# Side-chain replacements at a nanobody interface with MoeB

The nanobody covers a surface of the Gimesia molybdopterin biosynthesis protein MoeB where helices, short stretches of strand and exposed loops meet the C-terminal tail. Nonpolar side chains lie there among amide groups and accessible backbone. All structures and binding effects described here are computed rather than measured.

Target sequence: MQTISTTELRGKMQRNEKGILVNTLTQDEFEKAHIPNSLNIPEQQDDFVSQVEQAAGSKELPVIVYCASQECGSSEQAAQKLEQAGFSNVYDYEGGANSWSEAGEQLVAGA

Starting nanobody: QVQLQESGGGLVQAGGSLRLSCAASGNIDIFFVFGWYRQAPGKEREFVAAITSSGYKTYADSVKGRFTISRDNAKNTVYLQMNSLKPEDTAVYYCASLLALYWGQGTQVTVSS

The predicted pose of the binder on its target:
Amino acid sequence: MQTISTTELRGKMQRNEKGILVNTLTQDEFEKAHIPNSLNIPEQQDDFVSQVEQAAGSKELPVIVYCASQECGSSEQAAQKLEQAGFSNVYDYEGGANSWSEAGEQLVAGA
Amino acid sequence: QVQLQESGGGLVQAGGSLRLSCAASGNIDIFFVFGWYRQAPGKEREFVAAITSSGYKTYADSVKGRFTISRDNAKNTVYLQMNSLKPEDTAVYYCASLLALYWGQGTQVTVSS
């Protein structure tokens, strides 16, 4: 499992690199604040792996998982589940939404 | 570089329907999540719906069952079909792509009671 910094994530976005960004929190937490155009697929739901595969369209597409902060464990658990299921390009954005906001980037709310 | 232009907003009575369009300029040949967000006066911008290049869709609970997101890759266009509209759906609707690096200018939707 690879980790990714805020600088690396911003660079991937600026270069339009392939991948999806997955928020692993509950829907309630996602709706409070999330990185725009990230997908909410909660790590604890039973069909997590199959939902990520559907969203990505393959197990080879880069998948970046994140949650609220470095103290949040759900993104690490999500990355482990995806790797165990055969995903070949999994990144954990350990800093999560808090690091994104602290770097001056925008978060949005959900309804 | 991608540019996004929303259209299809307007005034509609409660219970009515509208279809929003988001036309993307530039050839987007990598995966993109397209999302719809909305902002009511005095409130924060909030998530409405998103779709991936594989056709995977997600919705906010407040619109699930009433709104449908779709995309037409041949036209580089994403749509939001809004049915059973309520006054609380009144907002400026924005489309976004590429992890929010690209936002449209917004289209006003007003639902009268």

Numbering is sequential along each chain and follows no antibody scheme. Initially, the binder's CDR1 loop touches target N16 and N37, CDR2 lies against the helix bearing target Q51 to A55, and CDR3 reaches target M13, P36 and N37. Framework residues also meet the target's tail. Each design is made from the running best and compared with it.

## CDR3 and its surroundings

If Y59E and S97R are engineered into the starting binder, the target is predicted to find it a looser partner. Binder Y59, in CDR2, has no stable contact, and S97, in CDR3, only grazes target N37. The new complex cannot be modelled reliably, and the effects of the two charges cannot be separated.

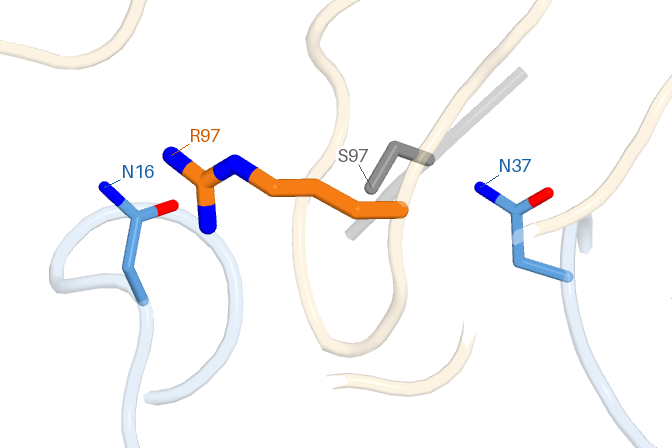
S97R is shown near target N16 and N37, with the old side chain gray, the new one orange and target residues blue. The close-ups each come from a single predicted structure, whose polar contacts are dashed; the text goes by what most predictions agree on, which may be fewer bonds.

Under A100G, the predicted affinity moves upward. Binder A100, in CDR3, rests against target P36, whereas glycine hardly reaches it. Elsewhere, binder F47 gains contact with target G110, binder L99 reaches target L9, and binder W103 hydrogen-bonds to target Q106. Removing the methyl group may let the loop settle more favorably. This design becomes the running best.

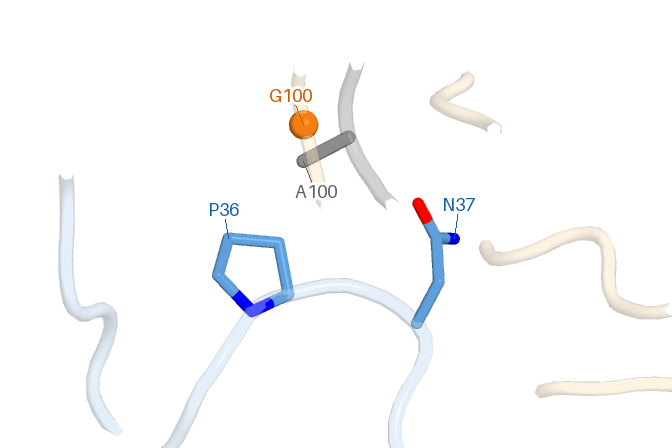
A100G is shown beside target P36 and N37.

If N27Y and L101P are made, binding is expected to be far poorer. Binder N27, in CDR1, only brushes target N16, while binder L101, in CDR3, lies against target M13. Proline could sacrifice that nonpolar contact and distort the loop, but the placement is uncertain and neither replacement is tested alone.

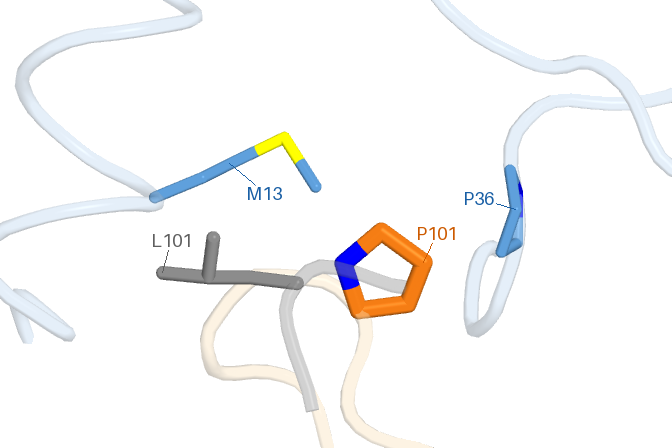
L101P is shown with target M13 and P36.

## CDR2 and the base of CDR1

With Y56D engineered into CDR2, the target is predicted to find the binder a much looser partner. Binder Y56 hydrogen-bonds to target Q51 and covers target Q54 and A55. No dependable structure emerges for aspartate, which is probably too short and too polar to do both jobs.

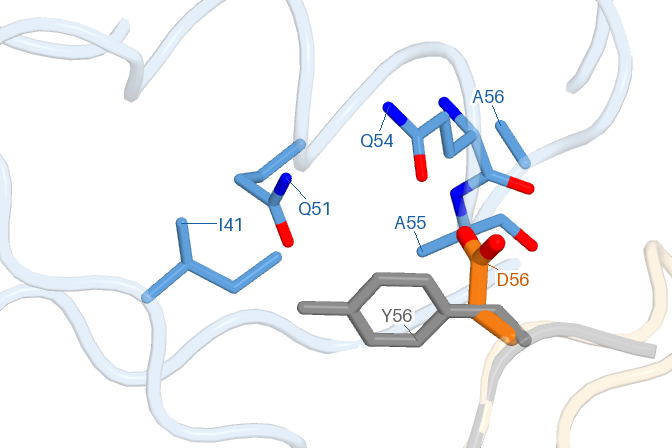
Y56D is laid onto the earlier design's pose, near target I41, Q51, Q54 and A55.

Under V33H and L98Y, the computed affinity drops steeply. Binder V33, in CDR1, fits against target I20 and N37, and binder L98, in CDR3, meets target N16. Either new ring could crowd the interface, although the variant's position is too uncertain to show this.

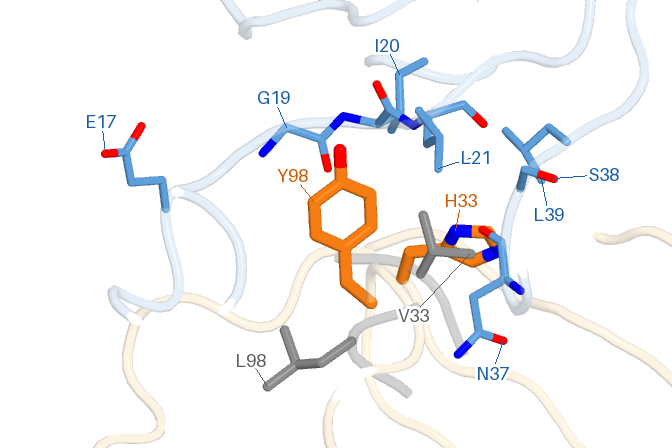
V33H and L98Y are shown among target E17, I20, L21, N37 and L39.

If S54Y is made in CDR2, binding is expected to be poorer. Binder S54 hydrogen-bonds to the backbone of target Q54 and A55, while tyrosine instead lies across target A56, G57 and L61. The added packing apparently fails to repay the loss of a small hydroxyl group's bonds at the helix end.

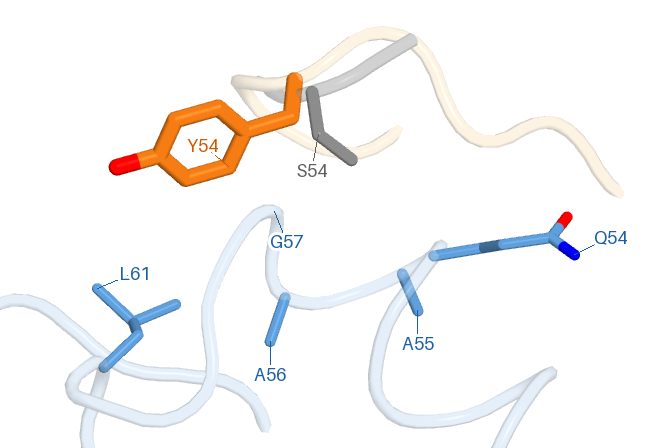
S54Y is shown with target Q54, A55, A56, G57 and L61.

If Y56L is introduced, the target is predicted to find this binder a far looser partner. Leucine is nonpolar but lacks both the hydroxyl that can reach target Q51 and the flat ring over target Q54 and A55. Its own contacts are unresolved, but hydrophobicity alone seems insufficient here.

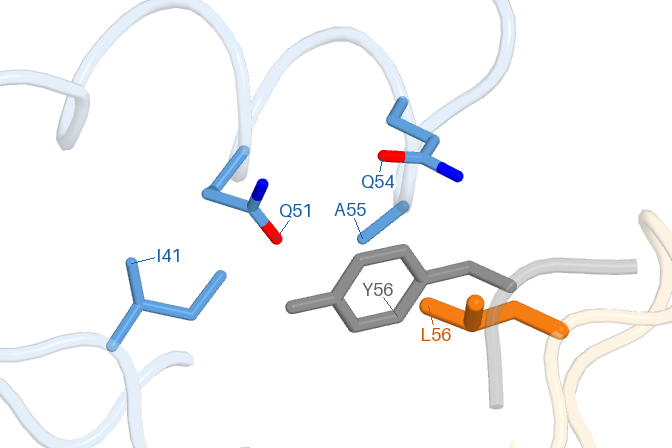
Y56L is shown near target I41, Q51, Q54 and A55.

## Around target N37 and the Q51 helix

Under L99S, the modelled affinity moves downward. Binder L99, in CDR3, occupies a largely nonpolar site formed by target L9, M13, L21, I35, N37 and W100. Serine retains only the M13 contact, and binder F47 loses target G110. A hydroxyl group is plausibly a poor match for these surroundings.

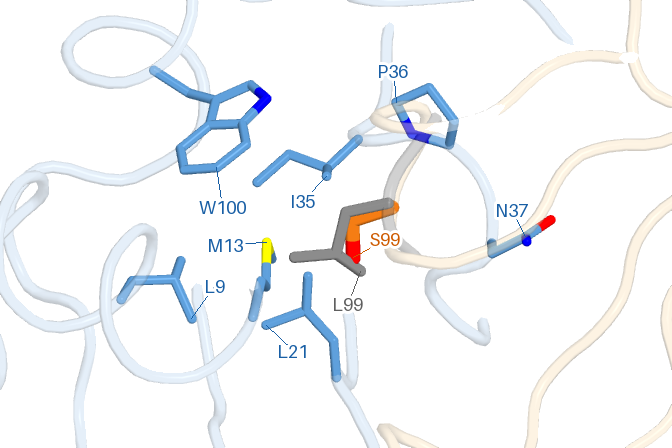
L99S is shown among target L9, M13, L21, I35 and W100.

If G100D is made, binding is predicted to be much poorer. Binder G100 sits at the edge of contact with target P36. Aspartate adds bulk and charge where even alanine is less favorable, suggesting limited room or a need for glycine's flexible backbone. The variant has no trustworthy placement.

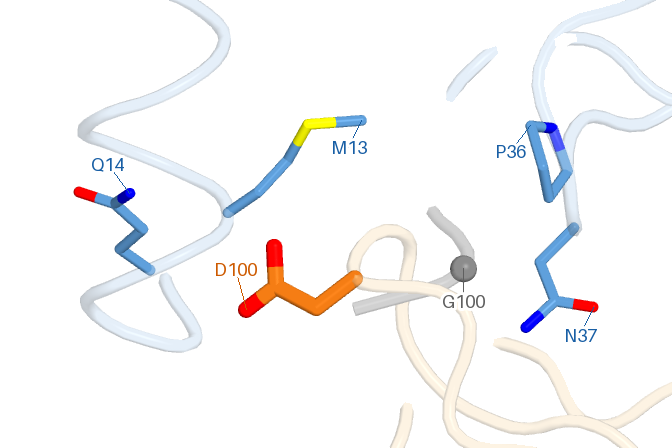
G100D is shown near target M13, Q14, P36 and N37.

With V33F engineered into CDR1, the binder is expected to be a far looser partner for the target. Valine's compact side chain meets target I20 and N37. Phenylalanine preserves nonpolar character, so its size or shape is the likelier problem, though its contacts cannot be assigned.

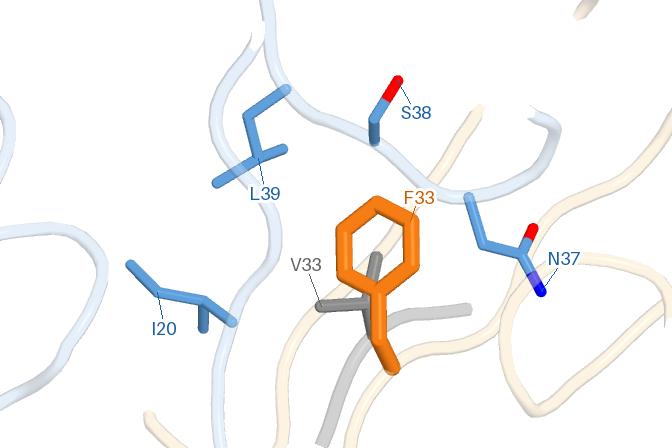
V33F is shown with target I20, N37, S38 and L39.

Under V33H alone, the predicted affinity falls sharply. Valine's fit against target I20 and N37 again gives way to an uncertain complex, consistent with a site too narrow for rings. Histidine is thus enough to cause a large loss, and its earlier pairing says little about L98Y.

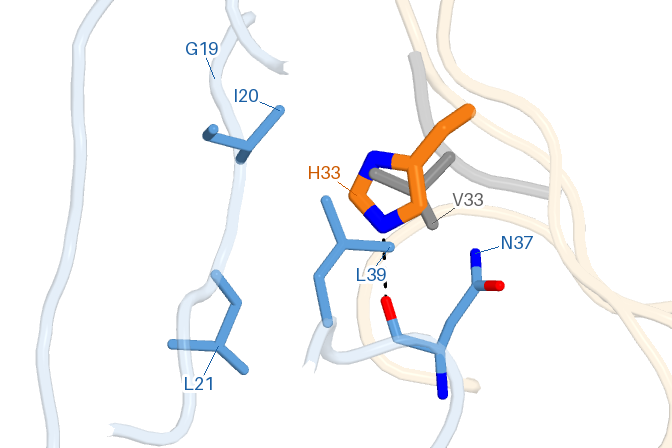
V33H is shown with target G19, I20, L21, N37 and L39.

If Y56K is made, computed binding is far poorer. Lysine can donate hydrogen bonds, but its flexible, charged chain is unlikely to reproduce tyrosine's fit against target Q51, Q54 and A55. Like aspartate and leucine, it yields no reliable arrangement, which suggests that the ring and hydroxyl work together.

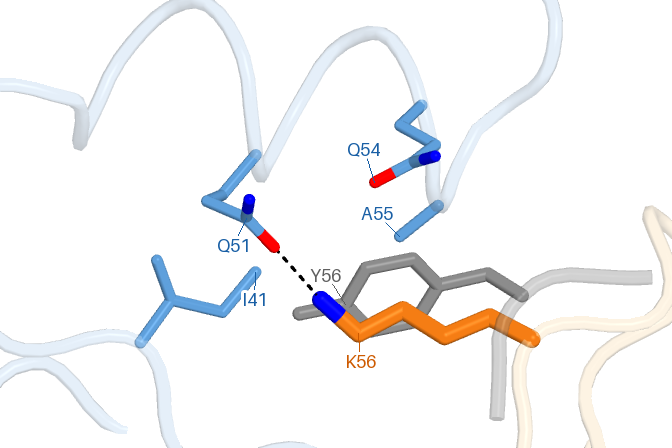
Y56K is shown near target I41, Q51, Q54 and A55.

If G100S is introduced, the target is predicted to find the binder a looser partner. Glycine's faint contact with target P36 does not explain this, and serine cannot be placed with confidence. The penalty is milder than for aspartate, in keeping with a preference for minimal bulk. The running best still carries only A100G.

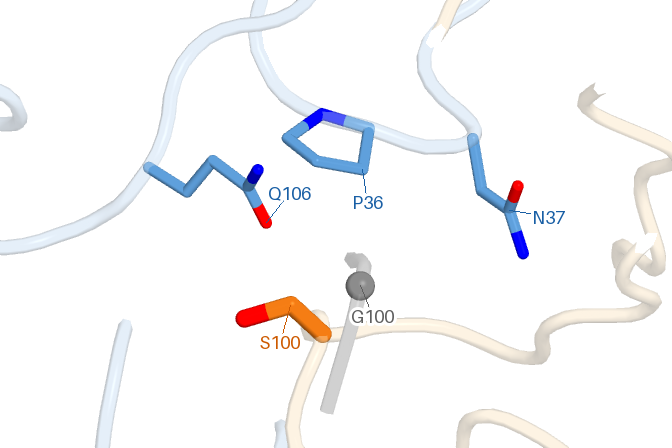
G100S is shown beside target P36, N37 and Q106.

Under L99A, the predicted affinity moves sharply upward. Alanine gives up leucine's packing with target L9, L21 and I35 but keeps target M13 and W100, and its backbone now hydrogen-bonds to target N37. Binder Y37, Y56 and L101 gain contacts with target P36, L39 and Q14, respectively, while binder F47 loses target G110 and binder W103 loses its bond to target Q106. A small nonpolar group may let the backbone approach without the cost of burying serine's hydroxyl. L99A joins A100G in the running best.

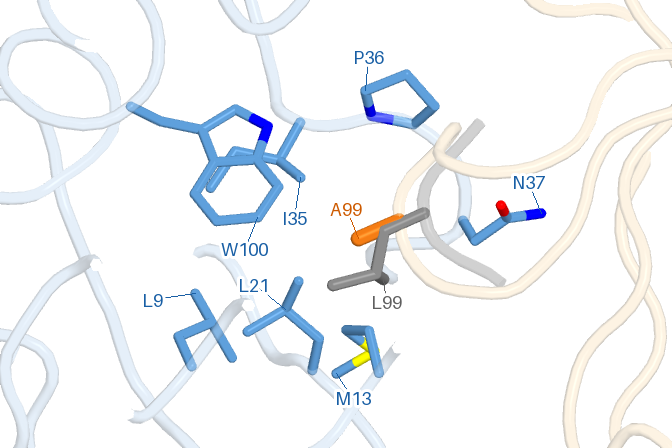
L99A is shown among target M13, L21, I35, N37 and W100.

## The loops facing target M13 and N16

If I30G is made in CDR1, binding is expected to be poorer. Binder I30 only skims target N16, and glycine makes similarly faint contact with target N16, E17 and K18. Binder F47 regains target G110, but binder Y56 loses target L39. The local contacts explain little, though added loop flexibility may contribute.

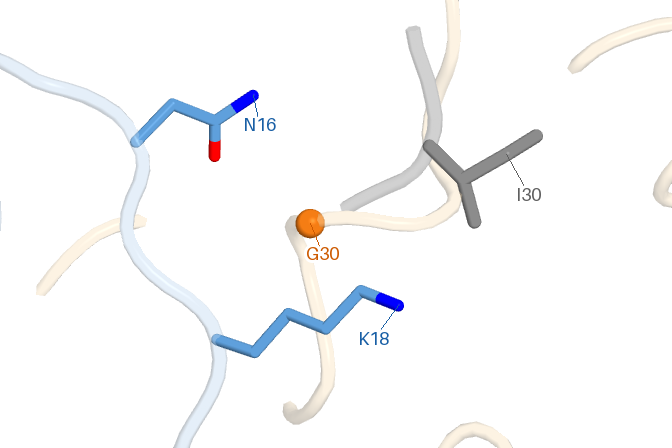
I30G is shown near target N16 and K18, with the old binder laid onto the new pose.

If I30T and S54Q are engineered together, the target is predicted to find the binder a much looser partner. Threonine turns a marginal contact with target N16 into packing and a hydrogen bond. The new glutamine touches target G57 but forfeits serine's bonds to the backbone of target Q54 and A55. Binder T52 also loses its bond to target A55, and binder L98 loses target M13. Disruption of CDR2 would agree with S54Y, although neither replacement is isolated.

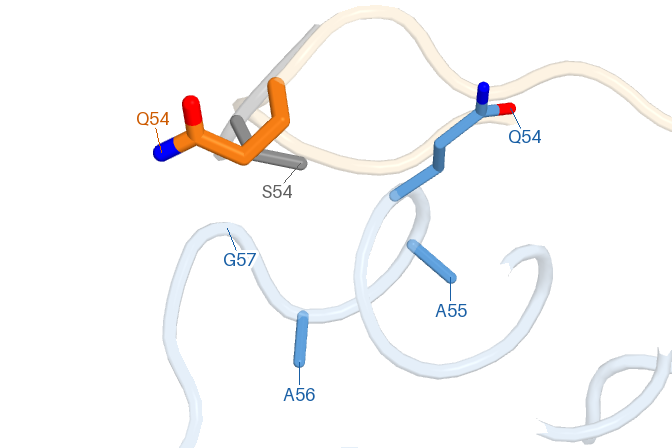
S54Q is shown with target Q54, A55, A56 and G57.

Under D29N and L98S, the computed affinity moves upward. In CDR1, binder D29 scarcely meets target N16, whereas asparagine hydrogen-bonds to its backbone. In CDR3, serine exchanges leucine's packing against target N16 for a hydrogen bond, retaining contact with target M13 and a backbone bond to target N37. Binder F47 and D61 gain contacts with target A111, while binder F32 loses target L61. Neutral hydrogen-bond donors appear to suit this polar edge, but the credit cannot be divided. Both replacements enter the running best.

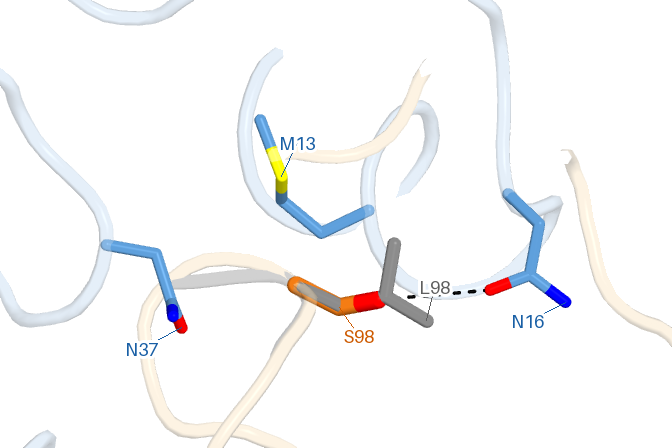
L98S is shown with target M13, N16 and N37.

If A99G is made, binding is predicted to be far poorer. Binder A99 nestles against target M13 and W100 and bonds through its backbone to target N37, while glycine only grazes these residues. Binder D61 also loses its backbone bond to target A111. The methyl group probably both anchors and restrains the loop, and alanine is retained.

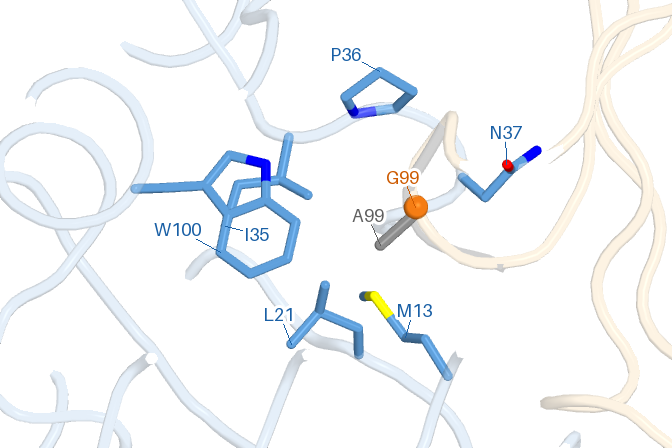
A99G is shown among target M13, I35, P36, N37 and W100.

## The interface as a whole

The best design overall carries D29N, L98S, L99A and A100G. Its interface is confidently modelled, and its predicted binding is far better than that of the starting nanobody.

Final sequence: QVQLQESGGGLVQAGGSLRLSCAASGNINIFFVFGWYRQAPGKEREFVAAITSSGYKTYADSVKGRFTISRDNAKNTVYLQMNSLKPEDTAVYYCASSAGLYWGQGTQVTVSS

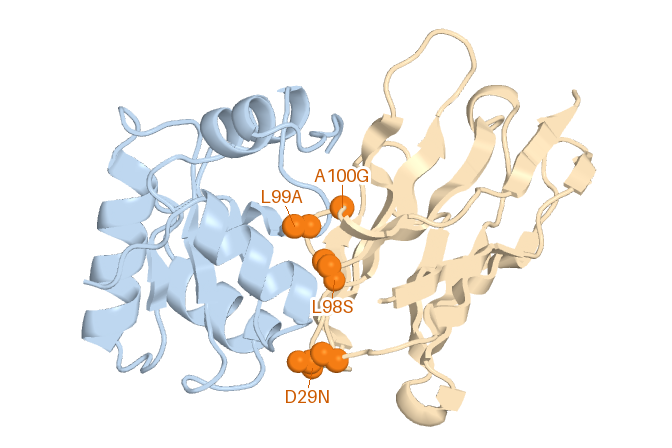
The final complex is shown with the target pale blue, the binder pale orange and side chains that differ from the start as orange spheres.

The predictions favor a compact CDR3 whose backbone, from binder A96 to G100, hydrogen-bonds to target N37. Binder position 99 does best with alanine against target M13 and W100, and binder position 100 with glycine. Binder N29 and S98, favored as a pair, supply polar partners for target N16. In CDR1, the preference is for compact, nonpolar V33. In CDR2, it is for small, hydrogen-bonding S54 at the target's helix end and for the ring and hydroxyl of Y56 alongside that helix. Binder framework residues Y37, F47, D61 and W103 add contacts, including those with the target's tail, although their preferences are untested.

The predictions disfavor rings at binder position 33, bulk at 54, the nonaromatic residues tried at 56, and added side chains at 100. Trimming also has limits: glycine is unfavorable at binder position 30, and position 99 is best kept small and nonpolar without losing its methyl group.